Varying a minibinder against a cyanobacterial DUF5615 protein

The target was a DUF5615 domain-containing protein from Cyanophyceae, or possibly one domain of it: MKILLDECIDRRLTQEFAPYSHLELETVRSMGWTGIKNGQLLKLVAANFDVFITVDQGMRHEQNLKQFELIIVILKTFSNRLTDLREVVPQIVESLDKAERGKAILISQT

The starting binder had 74 residues: PSISIKPVDMRRDGGRRRTALVLRIPLPEDIDVVIIIPNLRRAEEEIREALREEGASEEVVEEALRLYRSFRSQ

Modelled complex:
Amino acid sequence: MKILLDECIDRRLTQEFAPYSHLELETVRSMGWTGIKNGQLLKLVAANFDVFITVDQGMRHEQNLKQFELIIVILKTFSNRLTDLREVVPQIVESLDKAERGKAILISQT
Amino acid sequence: PSISIKPVDMRRDGGRRRTALVLRIPLPEDIDVVIIIPNLRRAEEEIREALREEGASEEVVEEALRLYRSFRSQ
């Protein structure tokens, strides 16, 4: 399962996925896709990846999510710092086990 | 798909593990909400606030609270 981390996510978060050998991670920065707008970005991601992970909560309102055939994971943690993001990695992985393409998963840490 | 609830272990500052509750709530328009509740003393308030913020109907909020109360009573 190929996962792309959005450009605003600390790339060190990829290390937290190391225990999950069935997951392959890349970042928007490592792909050279920084600065591409959401609609155009999602087309590129859907062609190359299974999952897109972002902290952009506005992504839930992106029209026609189903049309992209992509699993979108939106993280709503206390902060976007690595220490807070790493806390939810187990829940990201578990949520992906039953995820459906064209659906969004909002992970909210209260 | 139905609402589900389960306990999970989480790390916090200083590497200490804490038990939290995770609720998964399917919403209309192809959105699943996964709520992680680390403080059970305010769990009902946290569930209500998080779901309302994401646009859940009051019927969904009340169903989530009924599930939480049932889980807590075990």

The site centred on the target's C-terminal strand, K103 to T110, which paired with the binder's third strand through backbone hydrogen bonds. On one side lay a target helical surface bearing E87, V88, Q91 and E94. On the other, the target's R60 and K76 met glutamates from the binder's first helix. All structures and outcomes here were computed, with each effect judged by comparing predicted interfaces and none measured. Each variant was built on the best design so far, the working design, and compared with it.

The first variant combined D9S, R24N, D32Y and E54R. Binder D9 had no stable target contact, R24 grazed target K98, and D32 made backbone hydrogen bonds to target A104 and L106. E54 formed salt bridges with target R60 and K76 and lay against L106. The variant was a much poorer predicted binder, with no reliable docked structure. An arginine facing two positive charges was a plausible cause, though four simultaneous substitutions left that open.

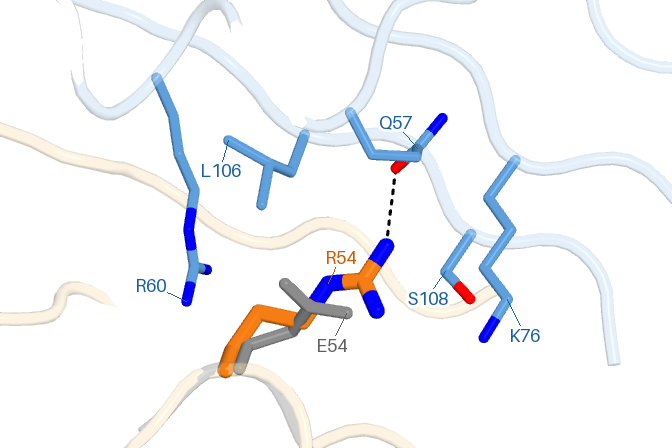
E54R near target R60, K76 and L106, with the old side chain gray, the new one orange and target residues blue. Only one of the repeated predictions is pictured each time, with dashes for its possible hydrogen bonds; the text counts only contacts that most of the models share.

Next came I31M, V34F, I37R and E46D. In the binder's pairing strand, I31 rested on target R60, while V34 bonded to the backbone of target L106 and S108 and lay against I107. I37 and the helical E46 only brushed target T110. Predicted binding weakened sharply, and the complex could not be modelled with confidence. Larger side chains at 34 and 37 may have crowded the pairing.

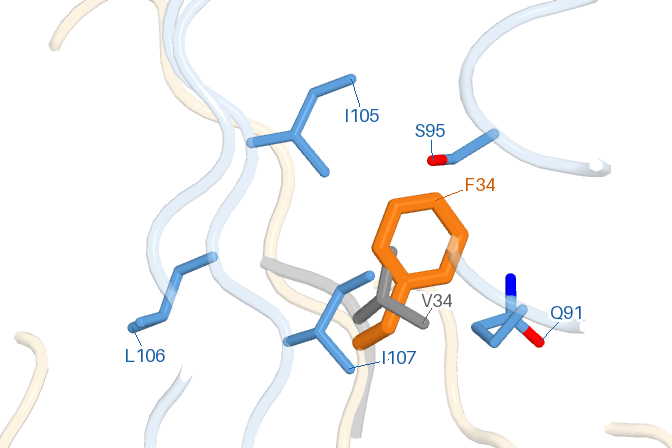
V34F beside target Q91, S95, I105 and I107.

K6R, M10L, D32P and E46S were tried together. Binder K6, in the first strand, had a salt bridge to target E94, and M10 lightly touched target E87 and Q109. D32 paired with the target strand, and E46 skimmed its end. This was a far poorer predicted binder, without a dependable pose. Proline has no backbone NH to donate, so I suspected D32P of breaking the pairing.

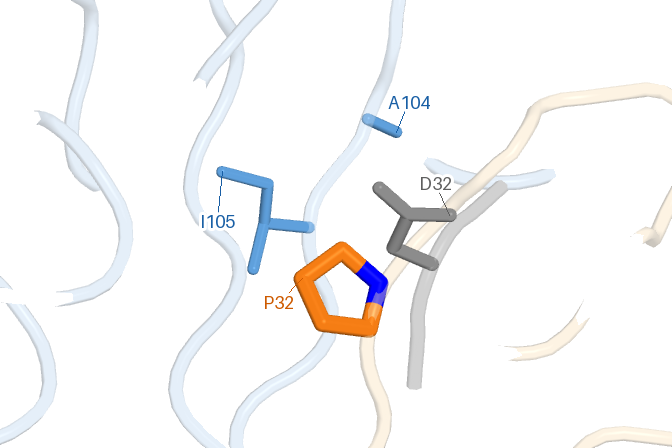
D32P, overlaid on the earlier design's pose, with target A104 and I105.

I37W alone changed a binder strand residue that had only slight contact with target T110. It was predicted to weaken binding greatly, and no convincing complex emerged. So small a contact could hardly explain the loss. Perhaps tryptophan was too bulky for the binder's own packing or for the end of the paired strands.

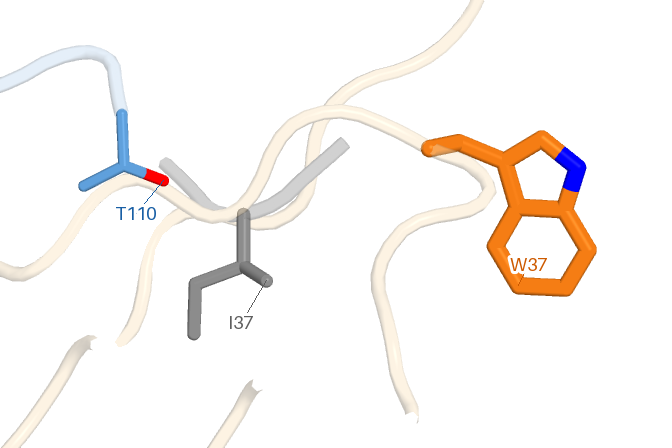
I37W, overlaid on the earlier design's pose, with target T110.

V34L, I35S and I36N altered three consecutive residues of that strand. V34 lay on target I107, and I35 grazed target S108 and T110. I36 sat against target V88 and Q91, its backbone bonded to S108 and T110. The result was a much poorer predicted binder whose placement was uncertain. Together the substitutions removed three beta-branched, strand-favoring residues and made two positions polar, which probably undermined both the strand and its packing.

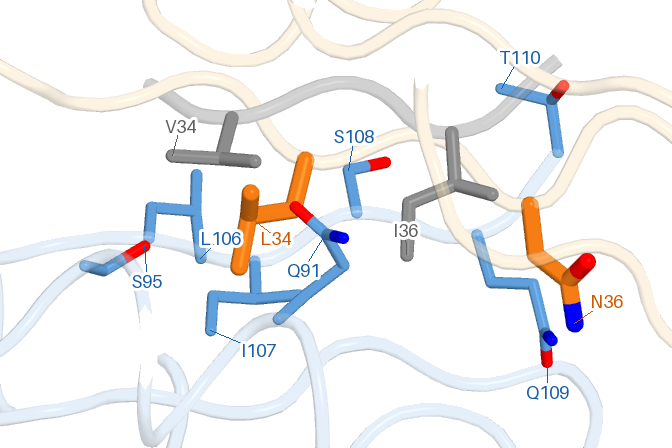
I36N and V34L, overlaid on the earlier design's pose, with target Q91, S95 and L106 to T110.

D32Y was then tested by itself, at the binder residue whose backbone paired with target A104 and L106. It was predicted to weaken binding. Those hydrogen bonds survived, and binder D30 even gained a salt bridge to target K66, so the contacts did not explain the decline.

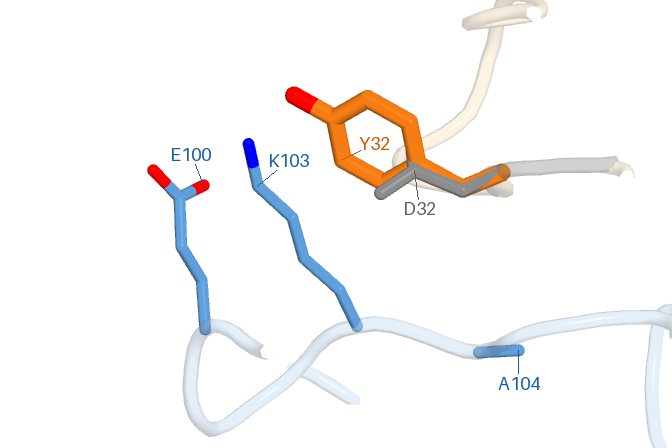
D32Y with target E100, K103 and A104.

Another variant carried R12H, I31V and D32T. Binder R12, in the first strand, just reached target E87, I31 leaned on target R60, and D32 supplied backbone pairing. Predicted binding was essentially unchanged, and the starting sequence remained the working design. All three replacements kept the old contacts. Binder R24 settled against target K98, while P38 lost its contact with target T110. Valine and threonine both suit strands, which may be why they were tolerated.

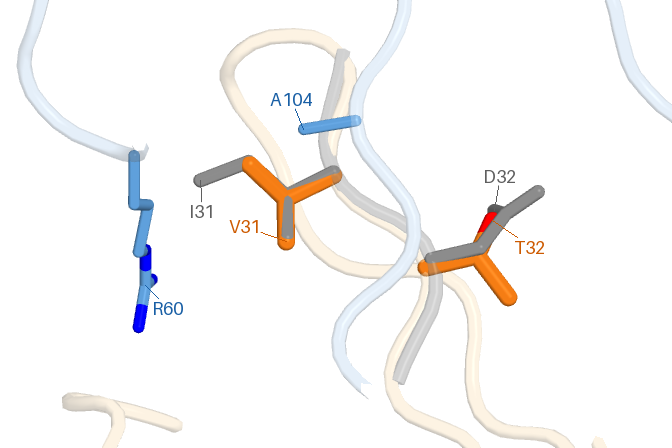
D32T and I31V with target R60 and A104.

I37V trimmed one carbon from the binder side chain that brushed target T110. This gave a better predicted binder and became the working design. Valine touched T110 just as lightly, but farther along the strand binder D32 gained a salt bridge to target K103. The smaller side chain may have let the strands settle together, consistent with the trouble tryptophan caused here.

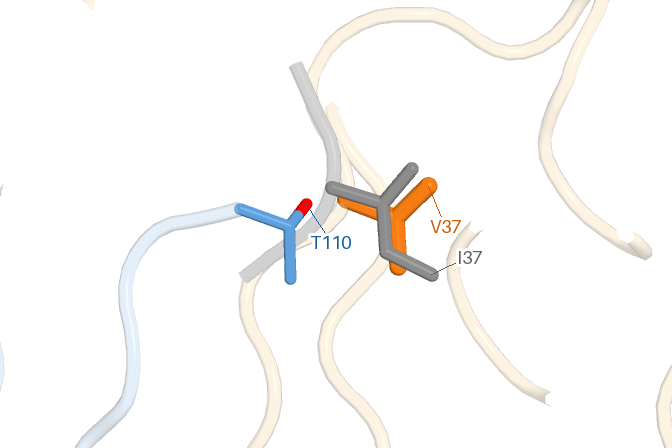
I37V with target T110.

On that background came K6Y, R11N, V37Y and E53Y. Binder K6 lay against target E94 in a salt bridge, and E53, in the first helix, had one with target K76. R11 and V37 made glancing contacts with target E87 and T110, respectively. The set was predicted to weaken binding severely and yielded no trustworthy pose. It removed two charge pairs and put a large ring at 37, any of which could have contributed.

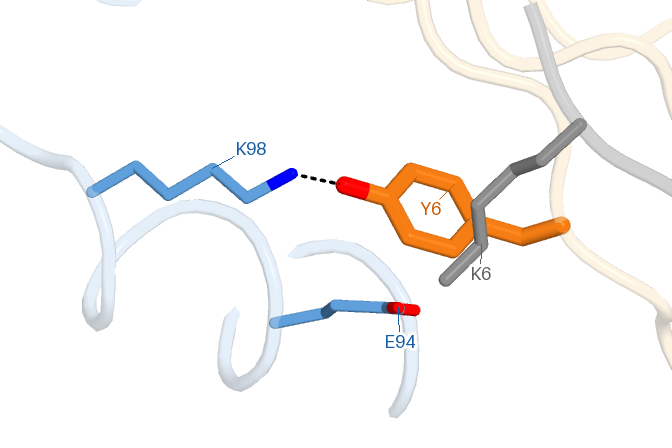
K6Y with target E94 and K98.

M10S replaced a methionine in the binder's first strand that scarcely reached target E87. It made no appreciable difference to predicted binding and was not kept. Serine had no persistent target contact, suggesting that the methionine's touch had contributed little.

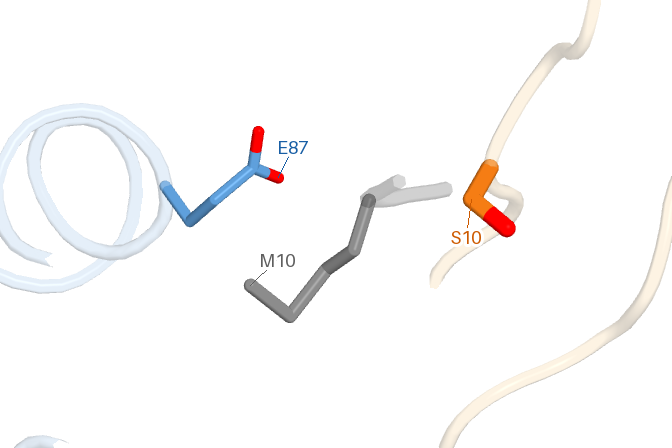
M10S with target E87.

E54R was then tried alone. The binder glutamate had bridged target R60 and K76, hydrogen-bonded to R60 through a backbone contact and rested on target L106. The variant was a far poorer predicted binder, with no reliable placement on the target. Reversing this charge was thus damaging by itself, most likely because attraction to two basic residues became repulsion.

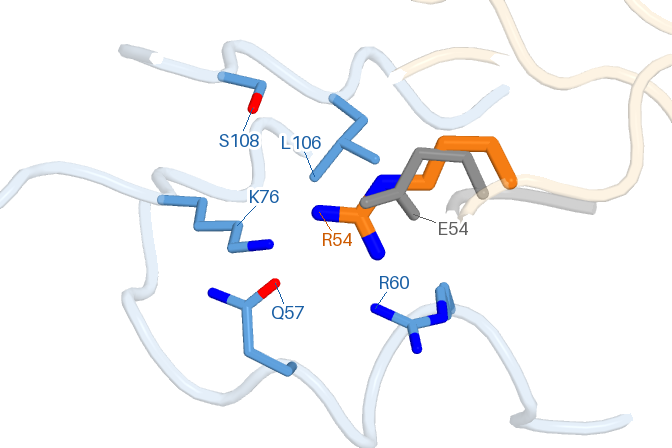
E54R with target Q57, R60, K76 and L106.

M10I, V22S, D30L and V34I followed. Binder M10 grazed target E87, and V22, in the second strand, lay on target Q91. The loop residue D30 contacted target K103 and the A104 backbone, and V34 rested on target I107. Predicted binding was much weaker, although the complex could still be modelled. I10 lost its contact, S22 hardly reached Q91, and binder K6 no longer packed against target E94. L30 lay on target K66 and kept its backbone bond, while I34 spread onto target S95 and I105. Those added contacts did not compensate, perhaps because the extra bulk at 34 eased the binder's sheet away from the target helix.

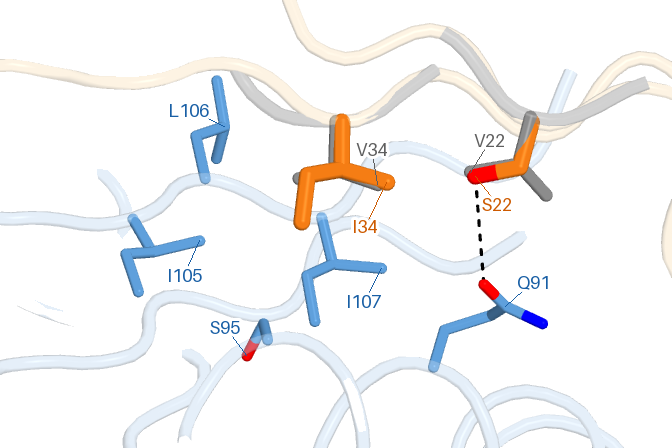
V34I and V22S with target Q91, S95, I105 and I107.

I35T changed a single residue of the binder's pairing strand, one that only skimmed target S108 and T110. It was predicted to weaken binding drastically, leaving the pose unresolved. Threonine keeps the beta branch but is smaller and polar, so the isoleucine's hydrophobic bulk probably mattered, possibly within the binder's own core.

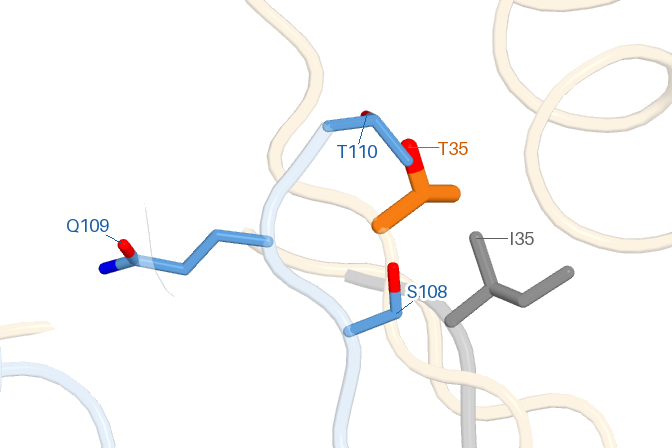
I35T, overlaid on the earlier design's pose, with target S108, Q109 and T110.

K6R, R12T and E46S came next. In the working design, binder K6 paired with target E94, R12 had no lasting target contact, and E46 touched and hydrogen-bonded to target T110. The combination was predicted to strengthen binding, and all three substitutions were carried forward. R6 kept the E94 contacts and added a hydrogen bond to target Q91, whereas T12 stayed clear of the target and S46 only brushed T110. Arginine's ability to engage two partners was a likely reason, though it was not isolated. The result also strengthened the suspicion of proline in the earlier variant containing K6R and E46S.

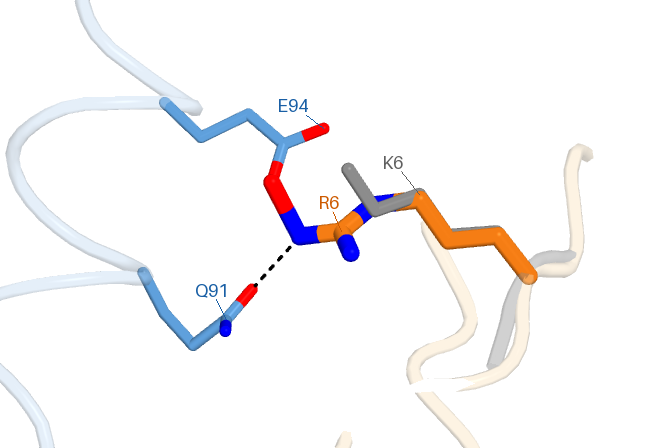
K6R with target Q91 and E94.

R6K, D32V, V34Y and I36H were then combined. Binder R6 linked target Q91 and E94, and D32 had its salt bridge to target K103 as well as its backbone bonds. V34 and I36 paired with the target strand and covered I107, V88 and Q91. This was a much poorer predicted binder, for which no credible complex was found. Rings at 34 and 36 may have fitted badly where compact aliphatic side chains had sat, and two side-chain interactions were also put at risk.

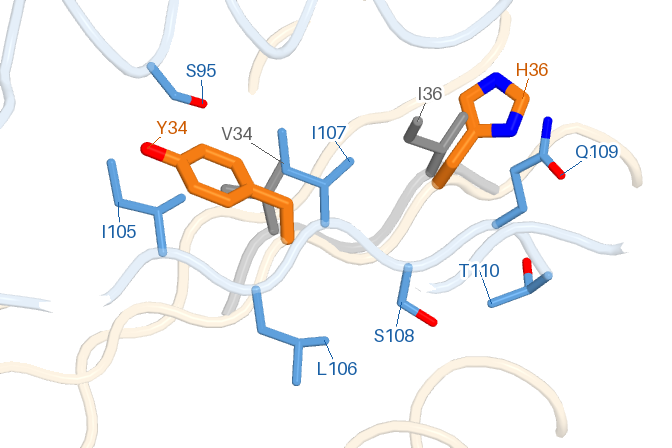
V34Y and I36H, overlaid on the earlier design's pose, with target S95 and I105 to T110.

A further variant brought together I31L, D32T, P38R and V60T. Binder I31 lay against target R60, A104 and L106, and D32 bridged to target K103. P38, in the loop after the pairing strand, rested on target T110, and V60, in the second helix, had no stable target contact. The variant was a better predicted binder, and all four substitutions were kept. R38 lay against target F78 and E87 and formed a salt bridge with E87. L31 retained only A104, T32 kept the backbone bonds without the salt bridge, and T60 remained off the interface. Binder M10, D13 and I36 gained packing on target E87, T83 and I107, respectively, while R6 lost some on E94. The new arginine was the most plausible contributor, but it was never tested alone.

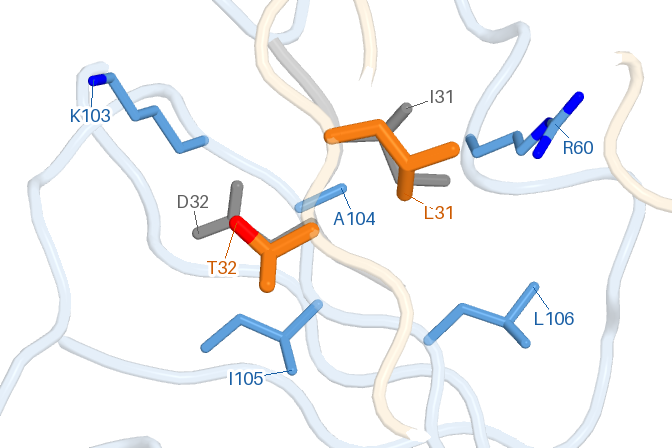
D32T and I31L with target R60, K103, A104 and L106.

That design was the best overall, a far better predicted binder than the start, with a confidently modelled interface. It carried K6R, R12T, I31L, D32T, I37V, P38R, E46S and V60T: PSISIRPVDMRTDGGRRRTALVLRIPLPEDLTVVIIVRNLRRAEESIREALREEGASEETVEEALRLYRSFRSQ

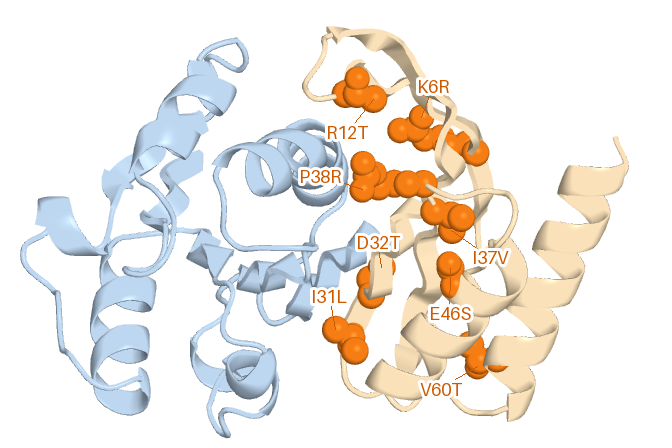
The final complex, with the target pale blue, the binder pale orange and side chains that differ from the start shown as orange spheres.

Against this target, the predictions favor an unbroken binder strand whose residues 30, 32, 34 and 36 pair with the backbone of target A104, L106, S108 and T110. Valine at 34 and isoleucine at 36 suit the surface formed by target I107, V88 and Q91, with binder V22 also resting on Q91. Aspartate or threonine fits at 32. Isoleucine at 35 and valine at 37 are favored despite hardly touching the target.

Around the strand, the predictions favor complementary charge: binder glutamates at 53 and 54 for target K76 and R60, aspartate at 30 near target K66, arginines at 6 and 24 for target E94, and arginine at 38 for target E87 and F78. Of these, only 54 was probed alone. The clearest things to avoid are arginine at 54, tryptophan at 37, threonine at 35 and tyrosine at 32. Proline at 32, larger residues at 34 and polar ones at 36 also look unfavorable, though they appeared only alongside other substitutions.